# Fitting a nanobody to a D-Ala-D-Ala dipeptidase

How do you grip a surface that is partly greasy and partly charged? This site on the D-Ala-D-Ala dipeptidase from *Hymenobacter* mixes aromatic rings, prolines and alanines with acidic and basic side chains. A binder has to cover nonpolar surface without burying charges that have no partner.

Our binder is a nanobody, and every structure and outcome here comes from prediction rather than experiment. Each variant is compared with the parent sequence, the best design up to that point. Numbering runs sequentially along each chain, without an antibody scheme.

Target sequence: MAAEPSAFSITTSAAEYRRYLLGNAEGEMLDVAKLIPGLVLDLRFATAQTLLGRPLYARARALLRRPVAEALQRVQATLSGWGLGLCLYDAYHPYSLTTELMCPPDKLVDPPWSHLPHTRGCAVGVGLIELASQRPLPLPTDFHEYQPATHSGYGQLPAHVLFNRSMLLAAMKQQGFANYPGEWWHYAHQRWADFSPLDISFEELG

Starting nanobody: EVQLVESGGGVVQPGGSLRLSCVASRITLDFSVMAWYRQTPGNQRDWLATITPSGKTDYADSVKGRFTVSRDNAKNTVYLQMNSLRPEDTALYYCRDYLFDYWGQGTLVTVSS

Predicted starting complex, target first:
């Protein structure tokens, strides 16, 4: 039986991860809350607001590989010139916990299991906020709300919502992120294939 | 709606050649690792070839040396050149996007005398 390429080897040990960093410093997983002042965090998978009705993480942190974190920092800088900022819903997922996200009770929407970039520290779930008010901007749906408007090409929306979704897309695309068409909030960085999936706890990543 | 659409399948004699195309719409392939698979009735889909965004390729042993995967990002298209075809290459051929895990509907290749 033919097998898929071995490039999908999962790093399960913090010691292995640290040894990798000795020769590849850009593989470092950074805490983006520390790197990006003013970033709003709403890490929904650390709350009961998941498809499973329970938190997926005991202690969640927003971690991304260095070049991805730096790209997100540049997105925030661009948006701040418009009086806007990011709301970060999601970032790194340990690989084993991602499989729990792939078992929704209803398969009417595209599930996120194909999004290995989160397990590589190379993808985010994001929305927009207005910096002055700290209020979220209207976007097509809530995070992880699934209906036709969830799809990034859905056009039967108020003009201001279409504008906000387009602004987010433009700012993210400028910094090397691609949108997952099934979810308006979901972005993967162009470097995603350069880094292995990880199954290492947030605490052990340091 | 995102679509991957394969074309170029058909009937060919053993030893012949076909070139399959996979065209994407409503998604760019620029960052994607793309793959070709094939399937016969009653069996799982078998991986054949992979191509990275930078153009690095890999092949299953059963097709290495006979099949060549390539991409043209300007046309949002991935190709599979199939040479020296054999009856056991008869199958439904699919392309797959690994970044977001989209599949095409498939194109049928029949190798028979």
């Amino acid at each position: 039986m033919a097998a898929e390429p071995s490039a999908f080897s999962i790093t399960t040990s913090a010691a292995e991860y640290r040894r990798y960093l000795l020769g590849n410093a850009e593989g470092e997983m950074l805490d983006v809350a520390k790197l990006i002042p003013g970033l709003v965090l709403d890490l929904r998978f650390a709350t009961a607001q998941t498809l499973l009705g329970r938190p997926l993480y005991a202690r969640a942190r927003a971690l991304l590989r260095r070049p991805v974190a730096e790209a997100l920092q540049r997105v925030q800088a661009t948006l701040s010139g418009w009086g806007l900022g990011l709301c970060l819903y999601d970032a790194y997922h340990p690989y084993s916990l991602t499989t729990e996200l792939m078992c929704p009770p209803d398969k009417l929407v595209d599930p996120p299991w194909s999004h290995l970039p989160h397990t590589r520290g190379c993808a985010v779930g994001v929305g927009l906020i207005e910096l002055a008010s700290q209020r979220p901007l209207p976007l097509p749906t809530d995070f992880h709300e699934y209906q036709p408007a969830t799809h990034s090409g859905y056009g039967q929306l108020p003009a201001h919502v279409l504008f906000n979704r387009s602004m987010l897309l433009a700012a993210m695309k400028q910094q090397g992120f691609a949108n997952y068409p099934g979810e308006w909030w979901h972005y993967a960085h162009q470097r995603w294939a350069d880094f292995s999936p990880l199954d290492i706890s947030f605490e052990e990543l340091g | 709606e995102v679509q991957l659409v394969e074309s170029g399948g058909g009937v060919v004699q053993p030893g012949g050649s076909l070139r399959l195309s996979c065209v994407a719409s409503r998604i760019t392939l620029d960052f994607s690792v793309m793959a070709w698979y094939r399937q016969t009735p009653g069996n799982q889909r078998d991986w054949l070839a992979t191509i990275t965004p930078s153009g690095k390729t890999d092949y299953a042993d059963s097709v290495k040396g006979r099949f060549t995967v390539s991409r043209d990002n300007a046309k949002n298209t991935v190709y599979l050149q199939m040479n020296s075809l054999r009856p056991e290459d008869t199958a439904l051929y699919y392309c797959r996007d690994y970044l977001f895990d989209y599949w095409g509907q498939g194109t049928l290749v029949t190798v028979s005398s």

## K56→I

Predicted affinity rises with K56→I in CDR2, and this variant becomes the parent sequence. Neither the charged lysine nor the nonpolar isoleucine keeps a steady hold on the target, so the contacts do not explain the gain.

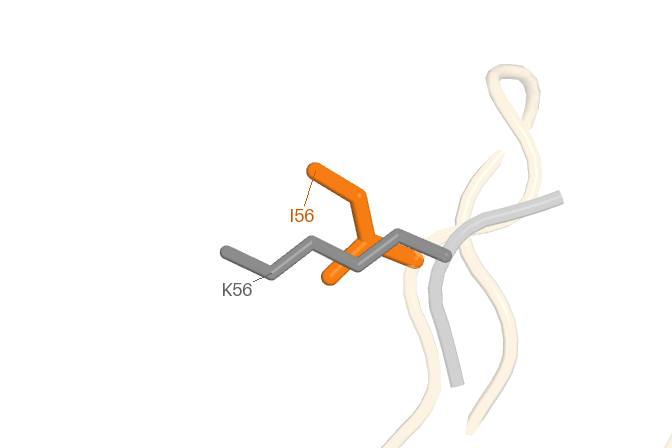
K56→I, with the old side chain gray and the new one orange; target residues, otherwise blue, are too distant to appear. In every panel, a dashed line is a polar contact in that particular model; a bond that most other predictions lack is treated as absent in the text.

## F31→W and V33→R

Pairing F31→W with V33→R in CDR1 is expected to hurt badly. In the parent, F31 lies against target G176, F177, A178 and Q190, while V33 touches target W192. The variant has no reliable binding pose. A larger ring and a long, charged side chain may be too much for this patch.

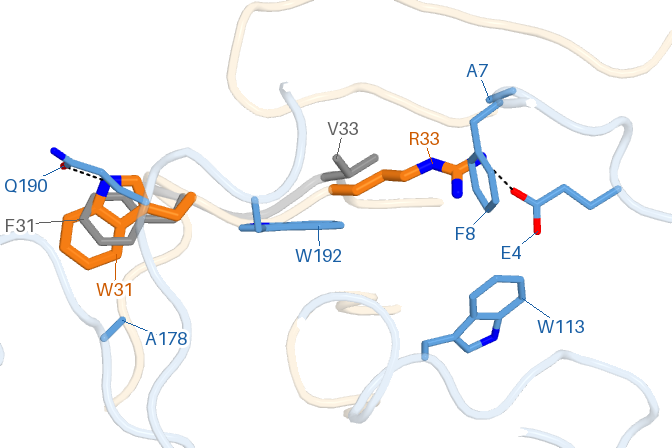
F31→W and V33→R, with target residues including A178, Q190 and W192.

## L99→I

With L99→I alone, predicted affinity falls steeply. This CDR3 leucine rests against target P117 and W192, and with isoleucine the nanobody cannot be placed confidently. The two residues are equally large and similarly greasy, so shape is the likely issue: isoleucine branches closer to the backbone.

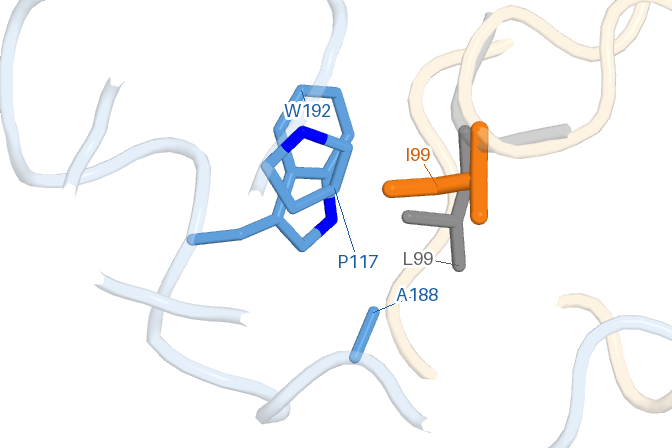
L99→I overlaid on the parent's pose, beside target P117, A188 and W192.

## F31→H and F100→M

Together, F31→H and F100→M sharply lower predicted affinity. Both phenylalanines meet target A178, and F100 also covers target N179, Y180, P181 and A188. No convincing complex remains. A polar histidine and a flexible methionine may be poor substitutes for two flat, nonpolar rings.

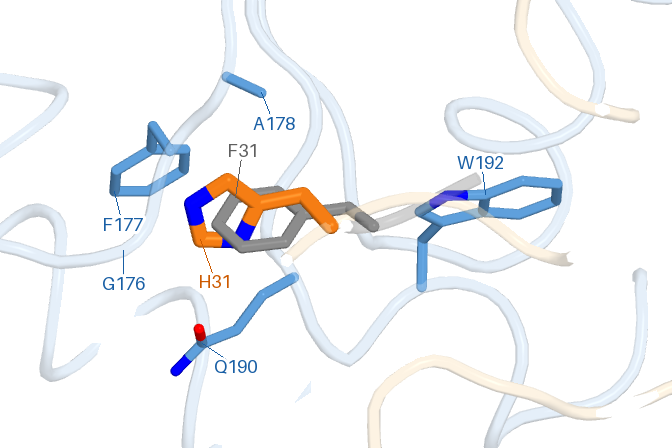
F31→H near target G176, F177, A178, Q190 and W192.

## L99→V and F100→S

The mutations L99→V and F100→S are expected to do major harm. Both shrink CDR3 side chains, one facing target P117 and W192, the other the target's stretch from A178 to P181. The binding pose becomes uncertain, plausibly because so much nonpolar surface is gone.

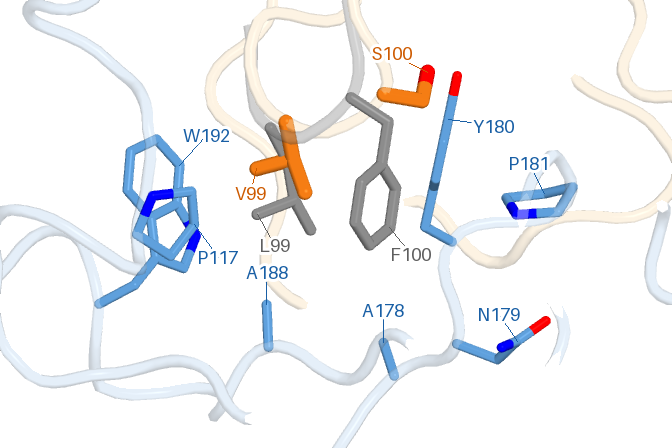
L99→V and F100→S on the parent's pose, with target residues including P117, Y180, P181 and W192.

## F100→W and D101→R

Combining F100→W with D101→R is expected to help, and both join the parent sequence. Tryptophan keeps all the phenylalanine's partners and adds target H186. R101 reaches target H115, where the aspartate had no lasting contact.

The pose also shifts: binder W103 meets target V109, while binder Y37 loses its hydrogen bond to target E4. Broader coverage could explain the gain, but neither mutation can be credited alone.

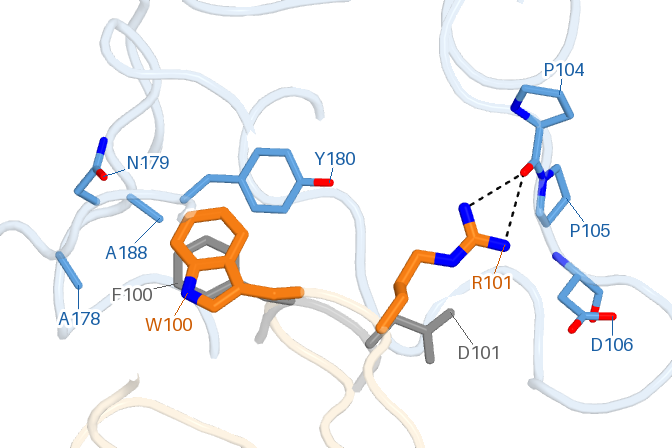
F100→W and D101→R, with target residues including D106, A178, Y180 and A188.

## S32→G and R96→W

Predicted affinity falls with S32→G and R96→W. S32 only grazes target W192, but R96 forms a salt bridge with target D110, which tryptophan trades for contact with target P111. Binder W103 also leaves target V109. New contacts appear elsewhere, yet seem not to make up for the lost charge pair.

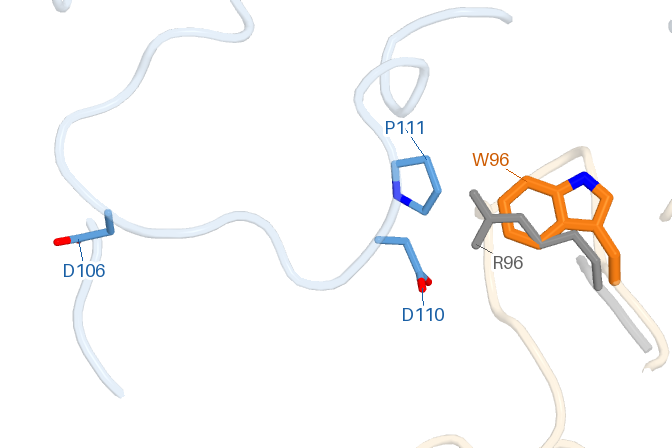
R96→W beside target D106, D110 and P111.

## R96→N and W100→Q

Introducing R96→N and W100→Q brings a large drop in predicted affinity. Asparagine cannot form the salt bridge to target D110, and glutamine lacks the broad ring that covers target Y180 and P181. Either loss might explain why no dependable pose emerges.

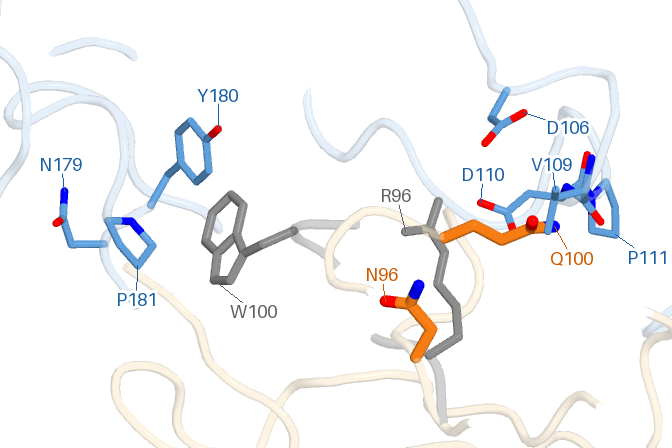
R96→N and W100→Q on the parent's pose, with target residues including D110, Y180 and P181.

## Y98→R and W100→F

The variant carrying Y98→R and W100→F is predicted to bind far more weakly. It puts a charge where tyrosine touches target S114 and shrinks the ring that reaches target H186. Its placement is too uncertain to show which matters more.

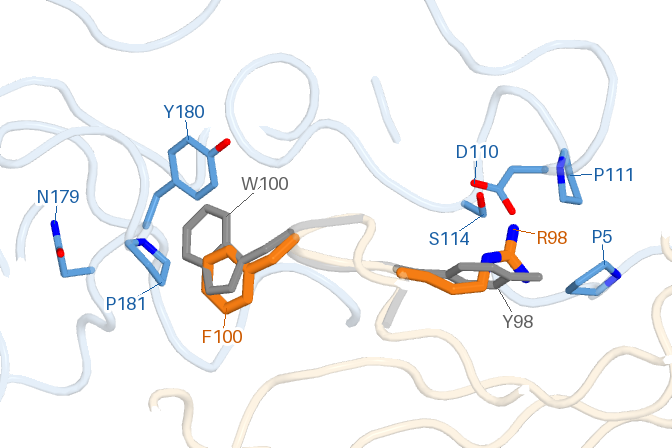
Y98→R and W100→F on the parent's pose, with target residues including D110, S114, Y180 and P181.

## D58→H and W100→F

When D58→H accompanies W100→F, predicted affinity plunges. H58 gains a contact with target F8, but F100 holds only target Y180 and P181, giving up A178, N179, H186 and A188. That shrunken footprint is a plausible cause.

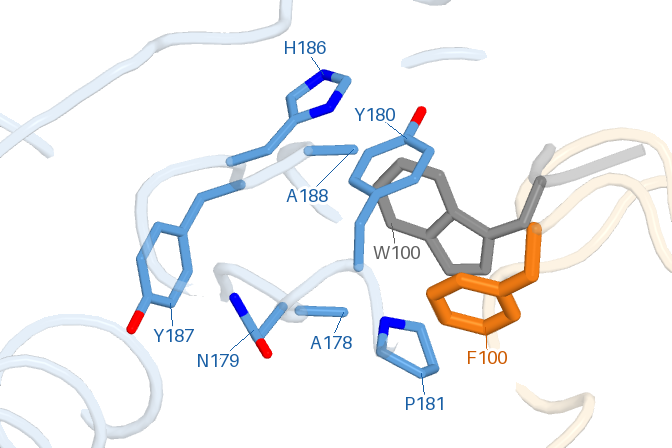
W100→F with target A178 to P181 and H186 to A188.

## T52→L and W100→F

T52→L with W100→F is expected to hurt greatly. T52 has no stable target partner in the parent, and the variant yields no trustworthy pose. All three returns to phenylalanine fare poorly, suggesting that this parent relies on tryptophan, although each includes a second mutation.

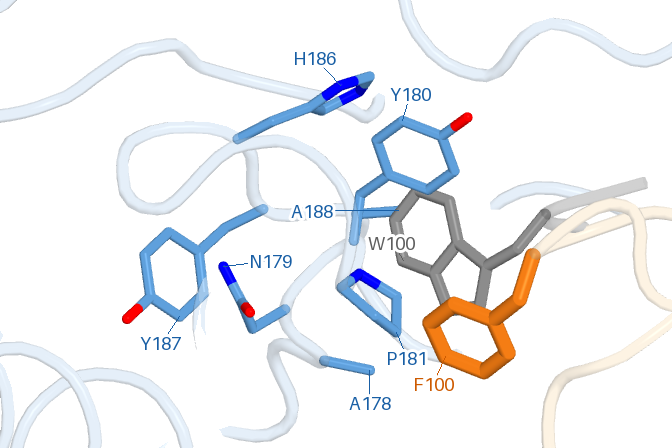
W100→F among target residues including A178, Y180, P181 and H186.

## F31→L and Y98→M

Predicted affinity falls a long way with F31→L and Y98→M. Leucine keeps the backbone hydrogen bond to target W192 and the contact with Q190, but loses target G176, F177, A178 and H189. M98 retains target S114 and adds D110. Binder W100 and Y102 each shed a contact too, so thinner aromatic packing probably outweighs the additions.

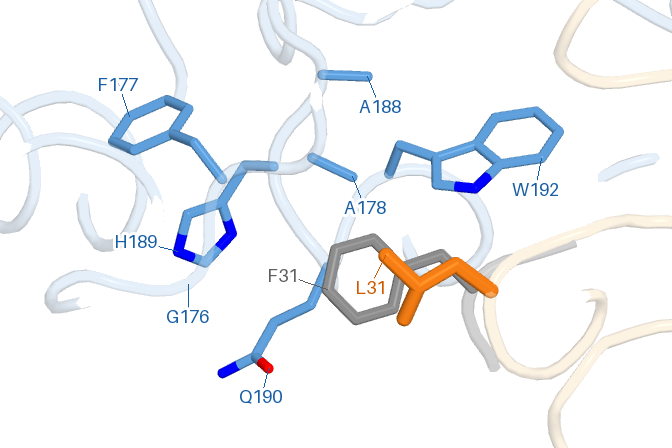
F31→L with target residues including F177, A178, Q190 and W192.

## Y98→K

On its own, Y98→K lowers predicted affinity. Lysine exchanges the tyrosine's contact with target S114 for salt bridges to target E4 and D110 and a contact with H115. Those contacts look attractive and do not explain the result. One possibility is that the charge pairs fail to repay the cost of shedding water.

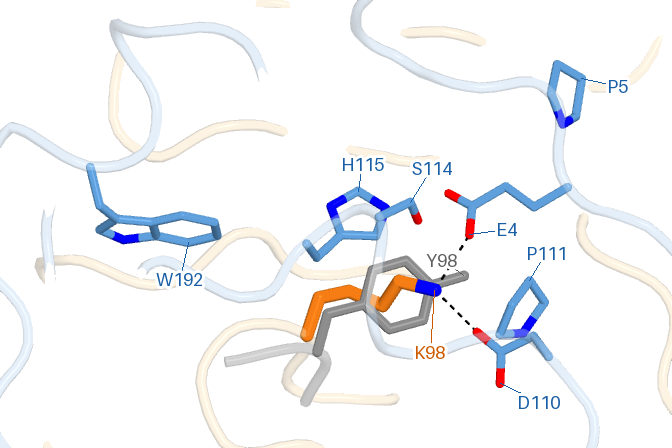
Y98→K with target residues including E4, D110, S114 and H115.

## L99→I and W100→N

For L99→I plus W100→N, the expected loss of affinity is large. The pair reshapes the side chain against target W192 and leaves a small amide to cover the target surface around Y180. No clear pose results, as with L99→I alone in an earlier parent, so asparagine's share is unknown.

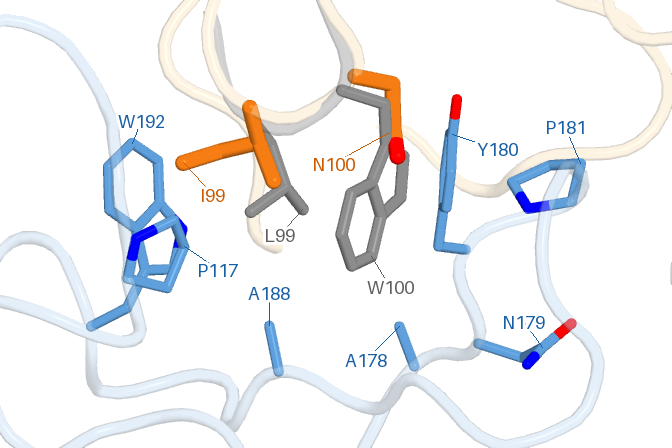
L99→I and W100→N on the parent's pose, with target residues including P117, Y180 and W192.

## R26→Y and Y102→N

R26→Y and Y102→N send predicted affinity sharply down. Binder position 26 only brushes target P181 with either side chain. Y102 sits against that proline, whereas asparagine lets go, and binder W100 loses target A178. Aromatic rings pack well on proline, which may be what this variant misses.

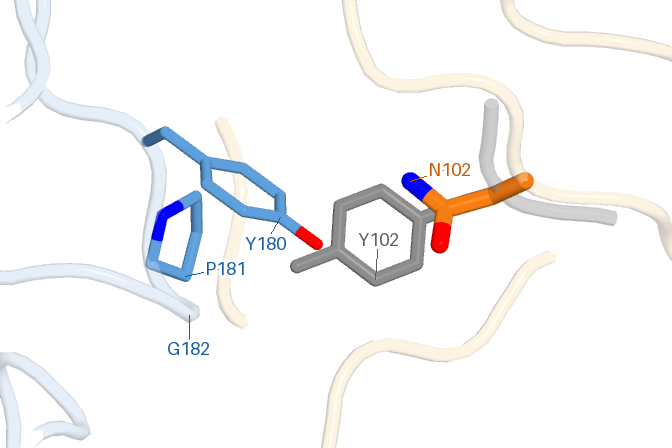
Y102→N beside target Y180, P181 and G182.

## F31→W

By itself, F31→W is expected to hurt. Tryptophan preserves most of the phenylalanine's contacts but loses target H189. Despite gains elsewhere, binder Y102 and W103 part from target P181 and V109, respectively. The bigger ring may be nudging the nanobody out of its preferred fit.

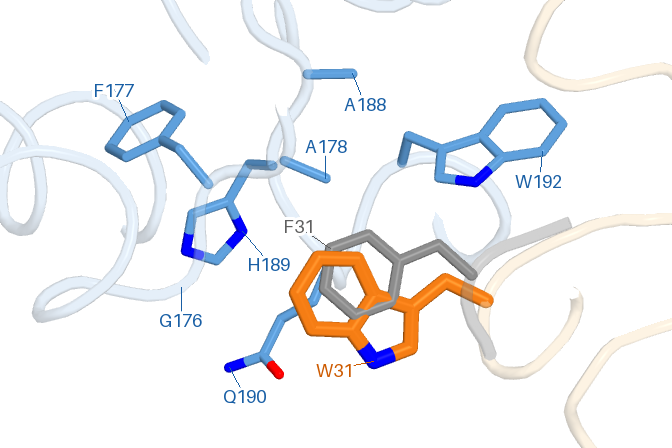
F31→W with target residues including A178, H189, Q190 and W192.

## T50→V and S54→R

With T50→V and S54→R, predicted affinity rises, and both mutations are kept. Neither CDR2 position has a steady partner in the parent. Now V50 lies against target F8 and W113, rings that suit a nonpolar side chain, and R54 forms a salt bridge with target D194 despite the positive target R191 nearby.

Binder I56 and D58 also reach target F8, and binder W47 meets target P111, though binder F31 loses target F177. Either mutation, or both, could drive the gain.

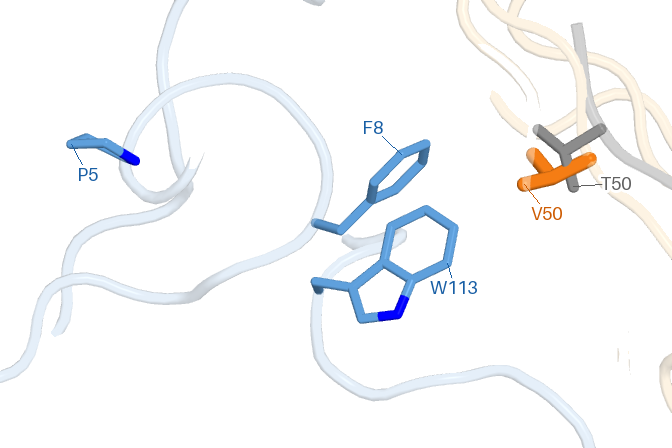
T50→V beside target P5, F8 and W113.

## The resulting design

The best design carries T50→V, S54→R, K56→I, F100→W and D101→R. Its predicted affinity is far above that of the starting nanobody, and its interface is modelled with confidence.

Final sequence: EVQLVESGGGVVQPGGSLRLSCVASRITLDFSVMAWYRQTPGNQRDWLAVITPRGITDYADSVKGRFTVSRDNAKNTVYLQMNSLRPEDTALYYCRDYLWRYWGQGTLVTVSS

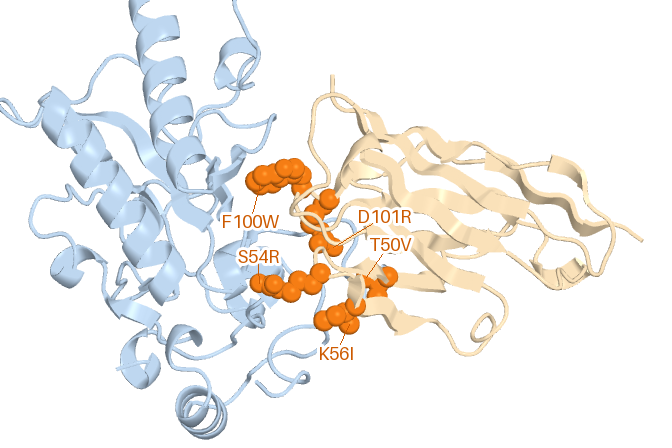
The final complex, with the target pale blue, the binder pale orange and the mutated side chains as orange spheres.

## What this target wants

The predictions favor a nonpolar core with particular shapes. Binder F31 covers target A178 and Q190, and binder L99 rests on target W192; even the conservative F31→W and L99→I are expected to hurt. Paired mutations also point to tryptophan at binder position 100, spanning the target surface from A178 to P181 along with H186 and A188, and to an aromatic ring at binder position 102.

Around that core, they favor arginines near target acids. In the final model, binder R96 pairs with target D106 and D110, binder R101 with target D110, and binder R54 with target D194, though none is tested alone. Nonpolar side chains at binder positions 50 and 56 appear to suit target F8, and tyrosine is preferred over lysine at binder position 98, beside target W113 and S114.

The predictions argue against shrinking the core side chains or making them polar, and against assuming that an added salt bridge is worth the ring it replaces.